The target is an HTH luxR-type domain-containing protein from the leotiomyceta fungi, possibly just one domain of it. Its binding site combines helical surfaces with an adjoining loop.

Target sequence: MAPHDSATRAQVVALKVFGASNEDIEQQTGIKARTVNSIYDRAIQRGFNPYAEHPIVYNIHVEDAPRSGRP

Starting antibody Fv, numbered sequentially along each chain: VH: EVQLVESGGGLVQPGRSLRLSCAASGFTISNKWFHWARQVPGKGLEWVSGIYSVGDRTEYADSVKGRFAMSRDNAKNSLYLEMNSLRTEDTALYYCAKGDSTTTGYPIYATYVWGQGTTVTVSS VL: DIQMTQSPSSLSASVGDRVTITCRASQSIAGLLSWYQQKPGKAPKLLINSANVRQSGVPPWFSGSGSGTDFTLTISSLQPEDFATYYCQQLYDRKLTFGQGTKVEIK

The two are predicted to dock like this:
């Protein structure tokens, strides 16, 4: 089973910011409610600001851990 | 300089209404987030309500939900707290405070600009 | 709602003492916790943001630590100007609840 990709994780973060329930997010994305919280918490820890003037999700908020050989 | 100044407090009878104002200077309030907090003299801080950048969404403490309404007026650069059906337990010093709405960089997850407060007394 | 339980409610200490104040959240708050100092007749002043980031102009004897549900404000060497009431506040959800406060008094 492949993990969800970063675009879907960004969708999760955006839906959380606009107030979607974890259940609704699971219905839209297939991502389990516990994992939704994990994704959101990690985005915040990486500097995502849900209180921003425009809360934009950047790659760094949702990307996988860095790997050897990245550009 | 960045300032918040509250006004509109006073003495009011239970069941009546009052509107508090929070005038901002040194910055524009558009798409920024704020909260009201209150404090009974000699007691702790209580969060009352917030207004947030995304859709001007508002949130309220359970003790005031349905009675208070927070709003902003960008043209007057001011926040408001409409307080209806006031009760004696609403008696407090009311503060307006501003949070950080930074989109890039590392934000301040806190309210870091506070006004001086305005006193509301609800008494017969 | 996320409840913030702060302890102790008050303490007495002498200048130079190490003071520790704790704050416990009813659920994980991802480190989105701020600490404020309030002196009588004054508005609260931000000390620590994001559990452990000291604000500009805050003395180096203040520090914050913790993650998840358990957080600590430490005053490593209490100064005369540090006698005040301290509050934690969570900013994880939009109902920005405060702890009940800790009053630090001179012994």
């Amino acid at each position: 089973m492949a993990p969800h990709d970063s675009a879907t994780r960004a969708q999760v973060v955006a839906l959380k910011v606009f107030g979607a329930s974890n259940e609704d997010i699971e219905q839209q994305t297939g991502i389990k409610a516990r994992t939704v919280n994990s994704i959101y918490d990690r985005a915040i820890q990486r500097g995502f600001n849900p209180y921003a003037e425009h809360p934009i999700v950047y790659n760094i908020h949702v990307e996988d851990a860095p790997r050897s050989g990245r550009p | 300089e960045v300032q918040l100044v509250e006004s509109g407090g006073g003495l009011v009878q239970p069941g009546r209404s009052l509107r508090l104002s929070c005038a901002a200077s040194g910055f524009t309030i558009s798409n920024k987030w704020f909260h009201w907090a209150r404090q009974v003299p000699g007691k702790g801080l209580e969060w009352v309500s917030g207004i947030y950048s995304v859709g001007d969404r508002t949130e309220y403490a359970d003790s005031v939900k349905g009675r208070f309404a927070m709003s902003r007026d960008n043209a007057k650069n001011s926040l408001y707290l409409e307080m209806n059906s006031l009760r004696t337990e609403d008696t407090a010093l009311y503060y307006c405070a501003k949070g950080d709405s930074t989109t890039t960089g590392y934000p301040i997850y806190a309210t870091y600009v506070w006004g001086q407060g305005t006193t509301v007394t609800v008494s017969s | 709602d996320i409840q913030m339980t702060q302890s102790p409610s008050s303490l007495s200490a002498s200048v130079g003492d190490r003071v520790t104040i704790t704050c416990r959240a009813s659920q994980s708050i991802a480190g989105l916790l701020s600490w404020y100092q309030q002196k009588p007749g004054k508005a609260p002043k931000l000390l620590i943001n994001s559990a452990n980031v000291r604000q500009s102009g805050v003395p180096p004897w203040f520090s914050g630590s913790g993650s998840g549900t358990d957080f600590t404000l430490t005053i490593s060497s209490l100064q005369p100007e540090d006698f005040a009431t301290y509050y934690c506040q969570q900013l994880y959800d939009r109902k920005l609840t405060f702890g009940q406060g800790t009053k630090v008094e001179i012994k």

The target's loop from Phe48 to Pro55 presents Tyr51 and Glu53, flanked by Val17 and Phe18 and by a helix bearing Asp41, Ile44 and Gln45. All structures and binding effects here are computed, not measured. Each design is compared with the parent sequence, the best so far.

The first design puts asparagine in place of heavy-chain Trp33 and glycine in place of heavy-chain Thr104, and is predicted to bind far more weakly. No reliable pose emerges. In the parent, Trp33 lies against target Tyr51 while Thr104 makes no lasting contact, so losing the broad aromatic surface is a plausible cause.

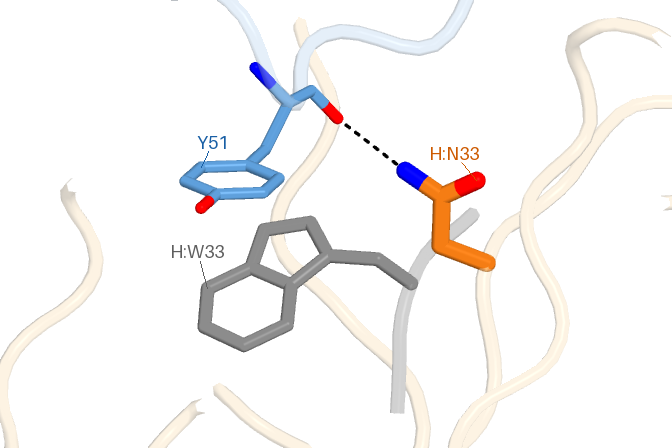
Asparagine in place of heavy-chain Trp33 near target Tyr51, with the old side chain gray, the new one orange and the target blue. Dashes in these pictures mark polar contacts in a single prediction; the text follows the consensus of the predictions, so the two can differ.

With alanine in place of both heavy-chain Asn31 and light-chain Tyr92, the modelled interaction gets much weaker and the pose is uncertain. Asn31 rests on target Glu53, while Tyr92 hydrogen-bonds to target Asp41 and covers Ile44. A methyl group can neither form that bond nor reach as far.

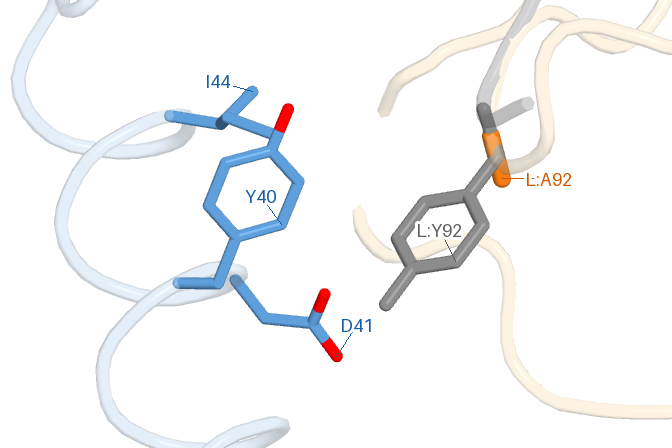
Alanine in place of light-chain Tyr92, with target Tyr40, Asp41 and Ile44.

Glycine in place of heavy-chain Ser101, with phenylalanine in place of light-chain Leu32, gives much weaker predicted binding and no dependable pose. Ser101 hydrogen-bonds to the target backbone at Tyr51 and Glu53, and Leu32 meets target Ile44. Glycine may loosen the binder's loop, or phenylalanine may crowd the helix.

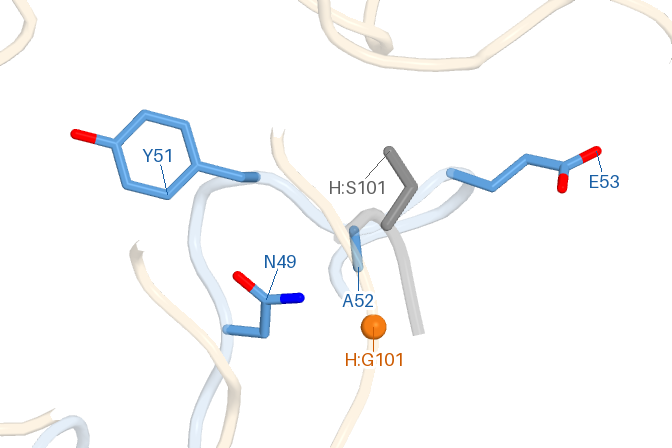
Glycine in place of heavy-chain Ser101, overlaid on the parent's pose, with target Asn49, Tyr51, Ala52 and Glu53.

Phenylalanine in place of heavy-chain Gly55 and valine in place of light-chain Ala30 make the modelled interaction much stronger. Where glycine had no stable contact, the ring packs against target Phe18, and valine adds target Gln45 to alanine's contact with Asp41. Either could help by burying more surface. Both are carried forward in the new parent sequence.

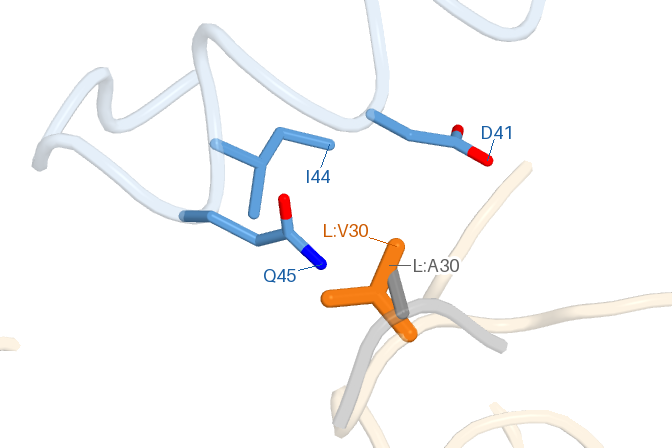
Valine in place of light-chain Ala30, with target Asp41, Ile44 and Gln45.

A design with asparagine in place of heavy-chain Lys32 and methionine in place of heavy-chain Trp33 is predicted to bind far more weakly. Its placement is unresolved. It gives up the parent's salt bridge from Lys32 to target Glu53, and flexible methionine may substitute poorly for a flat ring against target Tyr51.

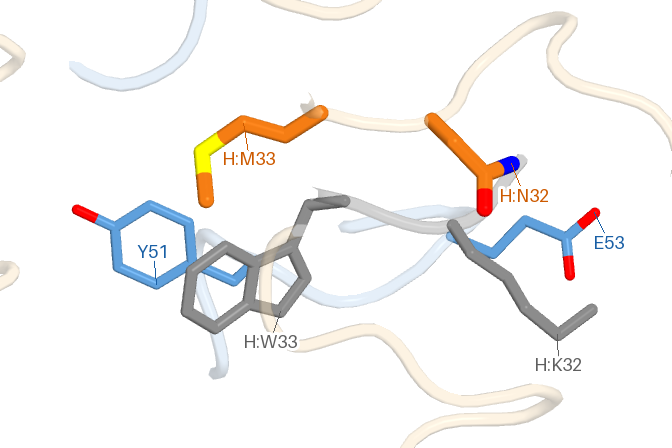
Asparagine and methionine in place of heavy-chain Lys32 and Trp33, with target Tyr51 and Glu53.

The modelled interaction gets weaker with leucine in place of heavy-chain Trp33 and threonine in place of heavy-chain Ser53. Leucine still meets target Tyr51 and threonine keeps the hydrogen bond to the target's Ala52 backbone, but the Lys32 salt bridge and heavy-chain contacts with target Val17 disappear. The Trp33 replacements together suggest a preference for the large ring, though none is tested alone.

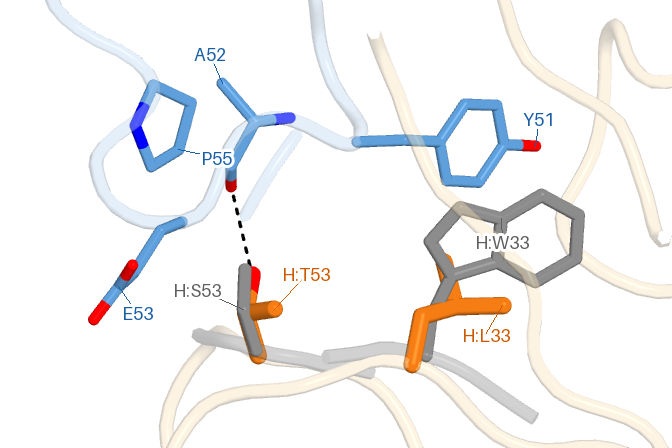
Leucine and threonine in place of heavy-chain Trp33 and Ser53, with target Tyr51, Ala52, Glu53 and Pro55.

Tryptophan in place of heavy-chain Phe55 and isoleucine in place of light-chain Arg94 weaken predicted binding greatly, leaving no trustworthy pose. Arg94 hydrogen-bonds to the target backbone at Val17 and Pro50, which isoleucine's side chain cannot do. Tryptophan may also be too bulky beside target Phe18.

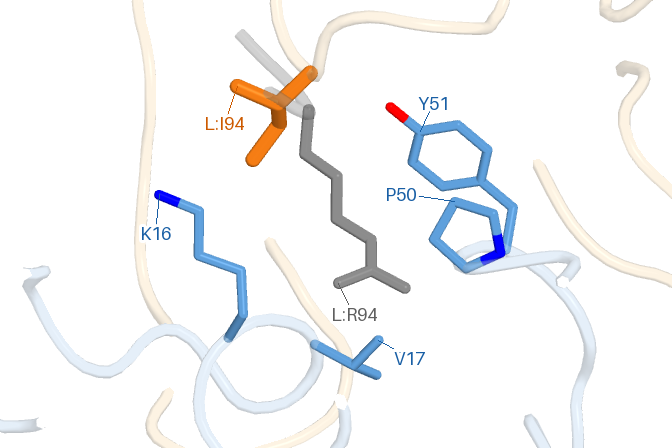
Isoleucine in place of light-chain Arg94, with target Lys16, Val17, Pro50 and Tyr51.

With phenylalanine in place of light-chain Leu32 and tyrosine in place of light-chain Leu91, the design is predicted to bind much more weakly. The complex cannot be placed with confidence. The leucines sit against target Ile44 and Tyr51 respectively, where rings may not fit.

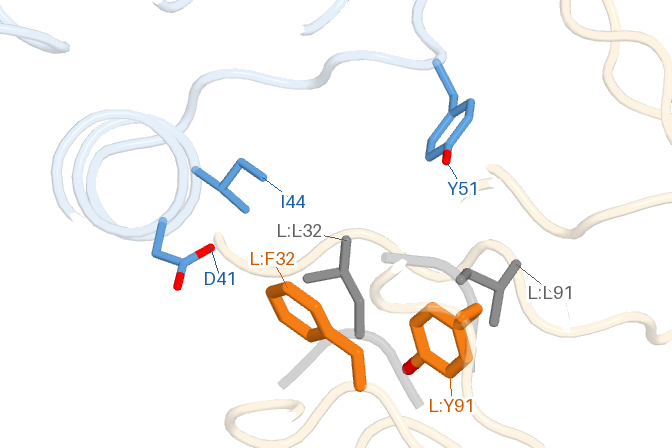
Phenylalanine and tyrosine in place of light-chain Leu32 and Leu91, with target Asp41, Ile44 and Tyr51.

With tryptophan in place of light-chain Gly31 and serine in place of light-chain Leu91, the design is predicted to bind more tightly. Tryptophan reaches target Ile44 from a previously idle position, plausibly adding hydrophobic burial. Serine retains the packing and backbone hydrogen bond with target Tyr51. At target Glu53, a hydrogen bond from heavy-chain Asn31 appears as the Lys32 salt bridge goes. This becomes the parent sequence.

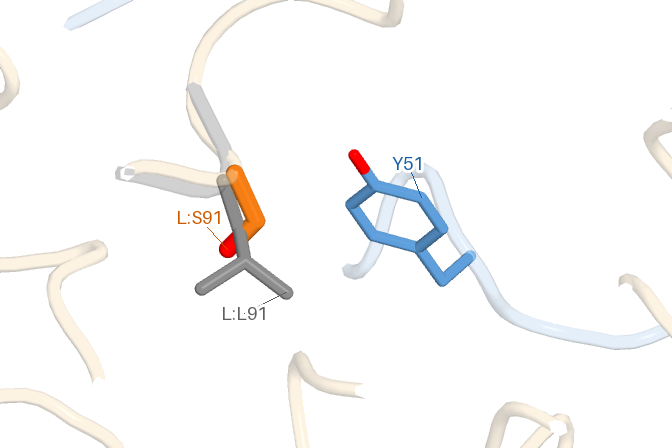
Serine in place of light-chain Leu91, with target Tyr51.

Glycine in place of heavy-chain Phe55 and serine in place of light-chain Arg94 make the modelled interaction far weaker, with no settled pose. Glycine removes the ring from target Phe18, and serine is probably too short to reach target Pro50 as arginine does.

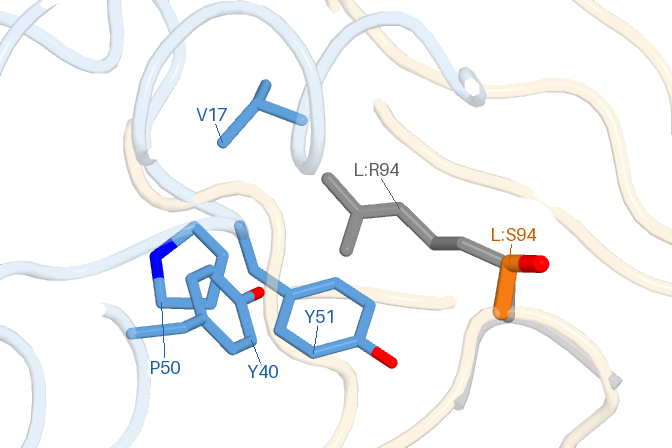
Serine in place of light-chain Arg94, overlaid on the parent's pose, with target Val17, Tyr40, Pro50 and Tyr51.

Predicted binding is much weaker with aspartate in place of heavy-chain Ser53 and tryptophan in place of light-chain Leu96. Tryptophan turns a marginal contact with target Tyr51 into packing and a hydrogen bond. Aspartate, however, loses serine's bonds to the backbone of target Ala52 and Glu53, perhaps repelled by the glutamate's charge. Heavy-chain Val54 also leaves target Phe18 and Pro55.

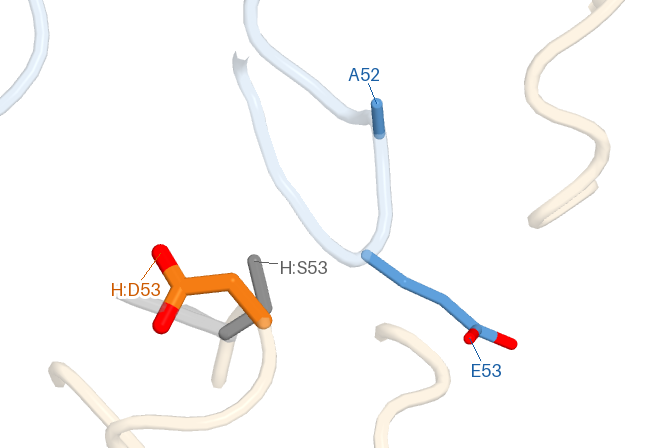
Aspartate in place of heavy-chain Ser53, with target Ala52 and Glu53.

Arginine in place of heavy-chain Asn31 and tyrosine in place of heavy-chain Val54 leave the modelled interaction about the same. Arginine touches target Glu53 and His54 but loses asparagine's hydrogen bond. Tyrosine keeps valine's packing on target Val17, Phe18 and Pro55, adding a bond to the Val17 backbone. Gains and losses may cancel, and the parent stays.

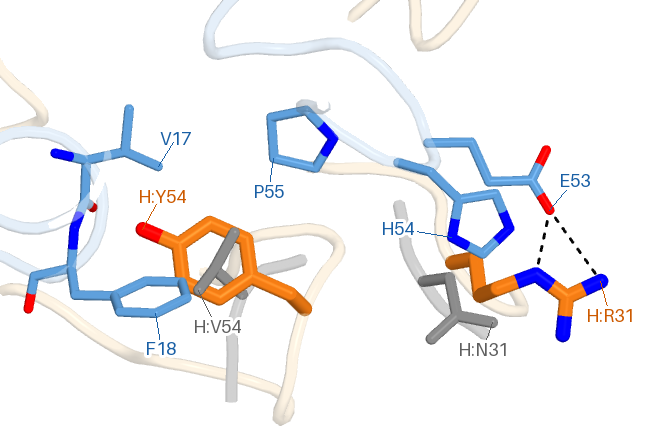
Arginine and tyrosine in place of heavy-chain Asn31 and Val54, with target Val17, Phe18, Glu53, His54 and Pro55.

The modelled interaction gets stronger with tyrosine in place of heavy-chain Ile108 and histidine in place of light-chain Arg94. The new tyrosine only grazes target Tyr51, where isoleucine had no consistent contact. Histidine trades arginine's bond to target Pro50 for packing on Tyr51, which heavy-chain Tyr109 now meets too. That bond is thus dispensable, and a ring may compensate where isoleucine and serine could not. Both substitutions join the parent sequence.

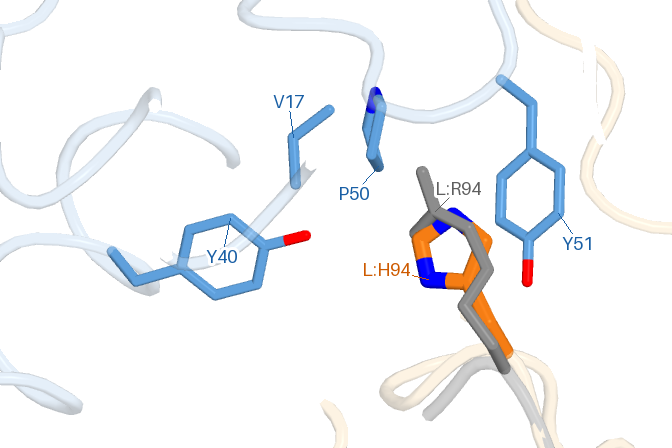
Histidine in place of light-chain Arg94, with target Val17, Tyr40, Pro50 and Tyr51.

Methionine in place of heavy-chain Gly99, with aspartate in place of heavy-chain Thr104, makes predicted binding far weaker. Neither original residue holds the target, nor does aspartate. Methionine reaches target Tyr51, but heavy-chain Tyr52 loses that contact and heavy-chain Asn31 loses its bond to target Glu53, suggesting displacement.

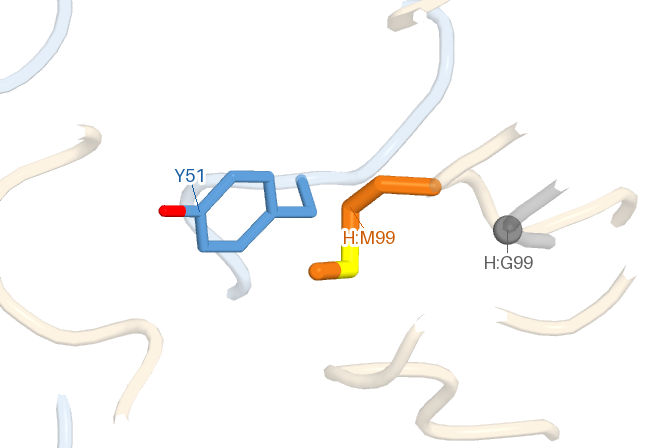
Methionine in place of heavy-chain Gly99, with target Tyr51.

Pairing methionine in place of heavy-chain Gly99 with serine in place of heavy-chain Thr102 weakens the modelled interaction. Serine drops threonine's faint contact with target Asn49. Methionine again meets target Tyr51, and the same Tyr52 and Asn31 contacts are lost.

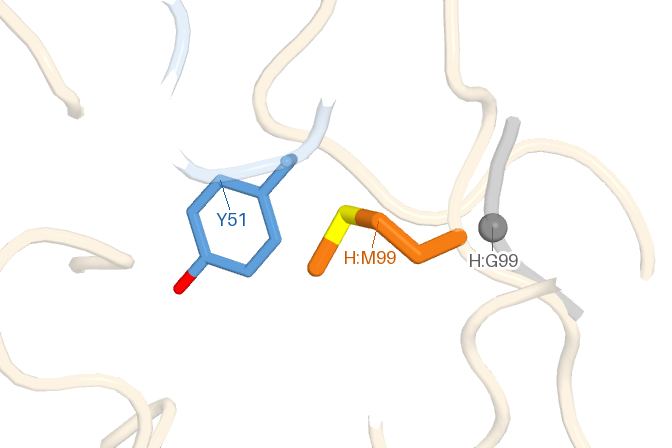
Methionine in place of heavy-chain Gly99, beside target Tyr51.

A design with methionine in place of heavy-chain Gly99 and glycine in place of heavy-chain Ala110 is predicted to bind more weakly. Position 110 stays clear of the target and methionine only brushes Tyr51. Heavy-chain Asn31 and Ser53 lose bonds to target Glu53 and Ala52 respectively. Methionine, common to these designs, probably disturbs its neighbours.

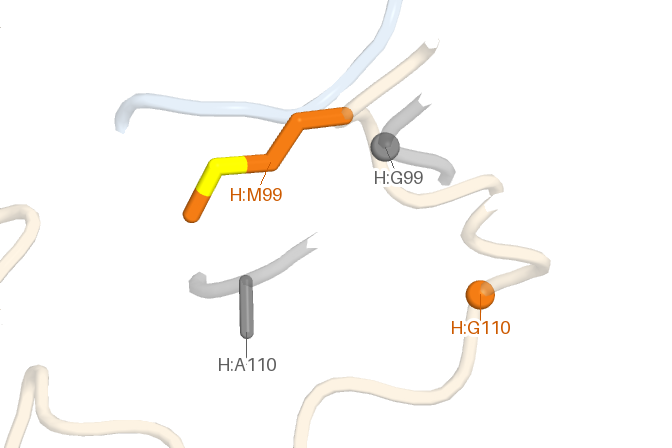
Methionine and glycine in place of heavy-chain Gly99 and Ala110, with no target residue near enough to draw.

The best design overall carries heavy-chain Phe55 and Tyr108 with light-chain Val30, Trp31, Ser91 and His94. It has a confidently modelled interface and is predicted to bind far more tightly than the starting antibody.

Its sequence: VH: EVQLVESGGGLVQPGRSLRLSCAASGFTISNKWFHWARQVPGKGLEWVSGIYSVFDRTEYADSVKGRFAMSRDNAKNSLYLEMNSLRTEDTALYYCAKGDSTTTGYPYYATYVWGQGTTVTVSS VL: DIQMTQSPSSLSASVGDRVTITCRASQSIVWLLSWYQQKPGKAPKLLINSANVRQSGVPPWFSGSGSGTDFTLTISSLQPEDFATYYCQQSYDHKLTFGQGTKVEIK

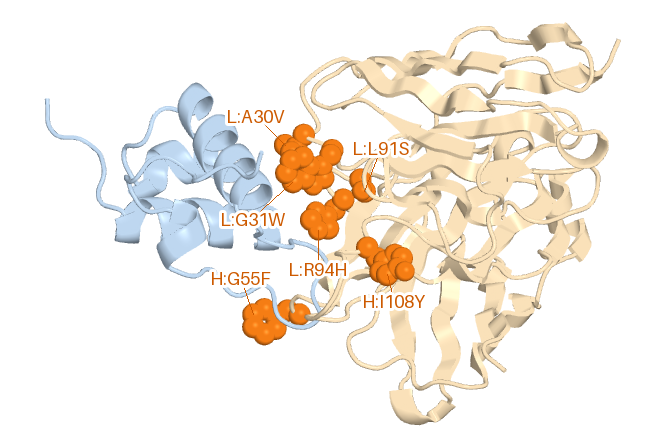
The final complex, with the target pale blue, the binder pale orange and side chains that differ from the start as orange spheres.

Substitutions come in pairs, so single-position preferences remain inferences. The predictions favor surrounding target Tyr51 with rings at heavy-chain 33, 52 and 109 and light-chain 94, with a small residue at light-chain 91. Along target Ala52 and Glu53 they favor compact, neutral hydrogen bonders: heavy-chain Asn31, Ser53 and Ser101. The hydrophobic patch around target Phe18 suits heavy-chain Phe55, with valine or tyrosine at 54. On the helix, light-chain Tyr92 bonds to target Asp41 beside Val30, and Trp31 ends up against target Gln45.

The predictions argue against shrinking heavy-chain Trp33 or light-chain Tyr92, putting aspartate at heavy-chain 53 or methionine at heavy-chain 99, and placing rings at light-chain 32 or 91. They favor added bulk where it reaches free target surface without dislodging existing contacts.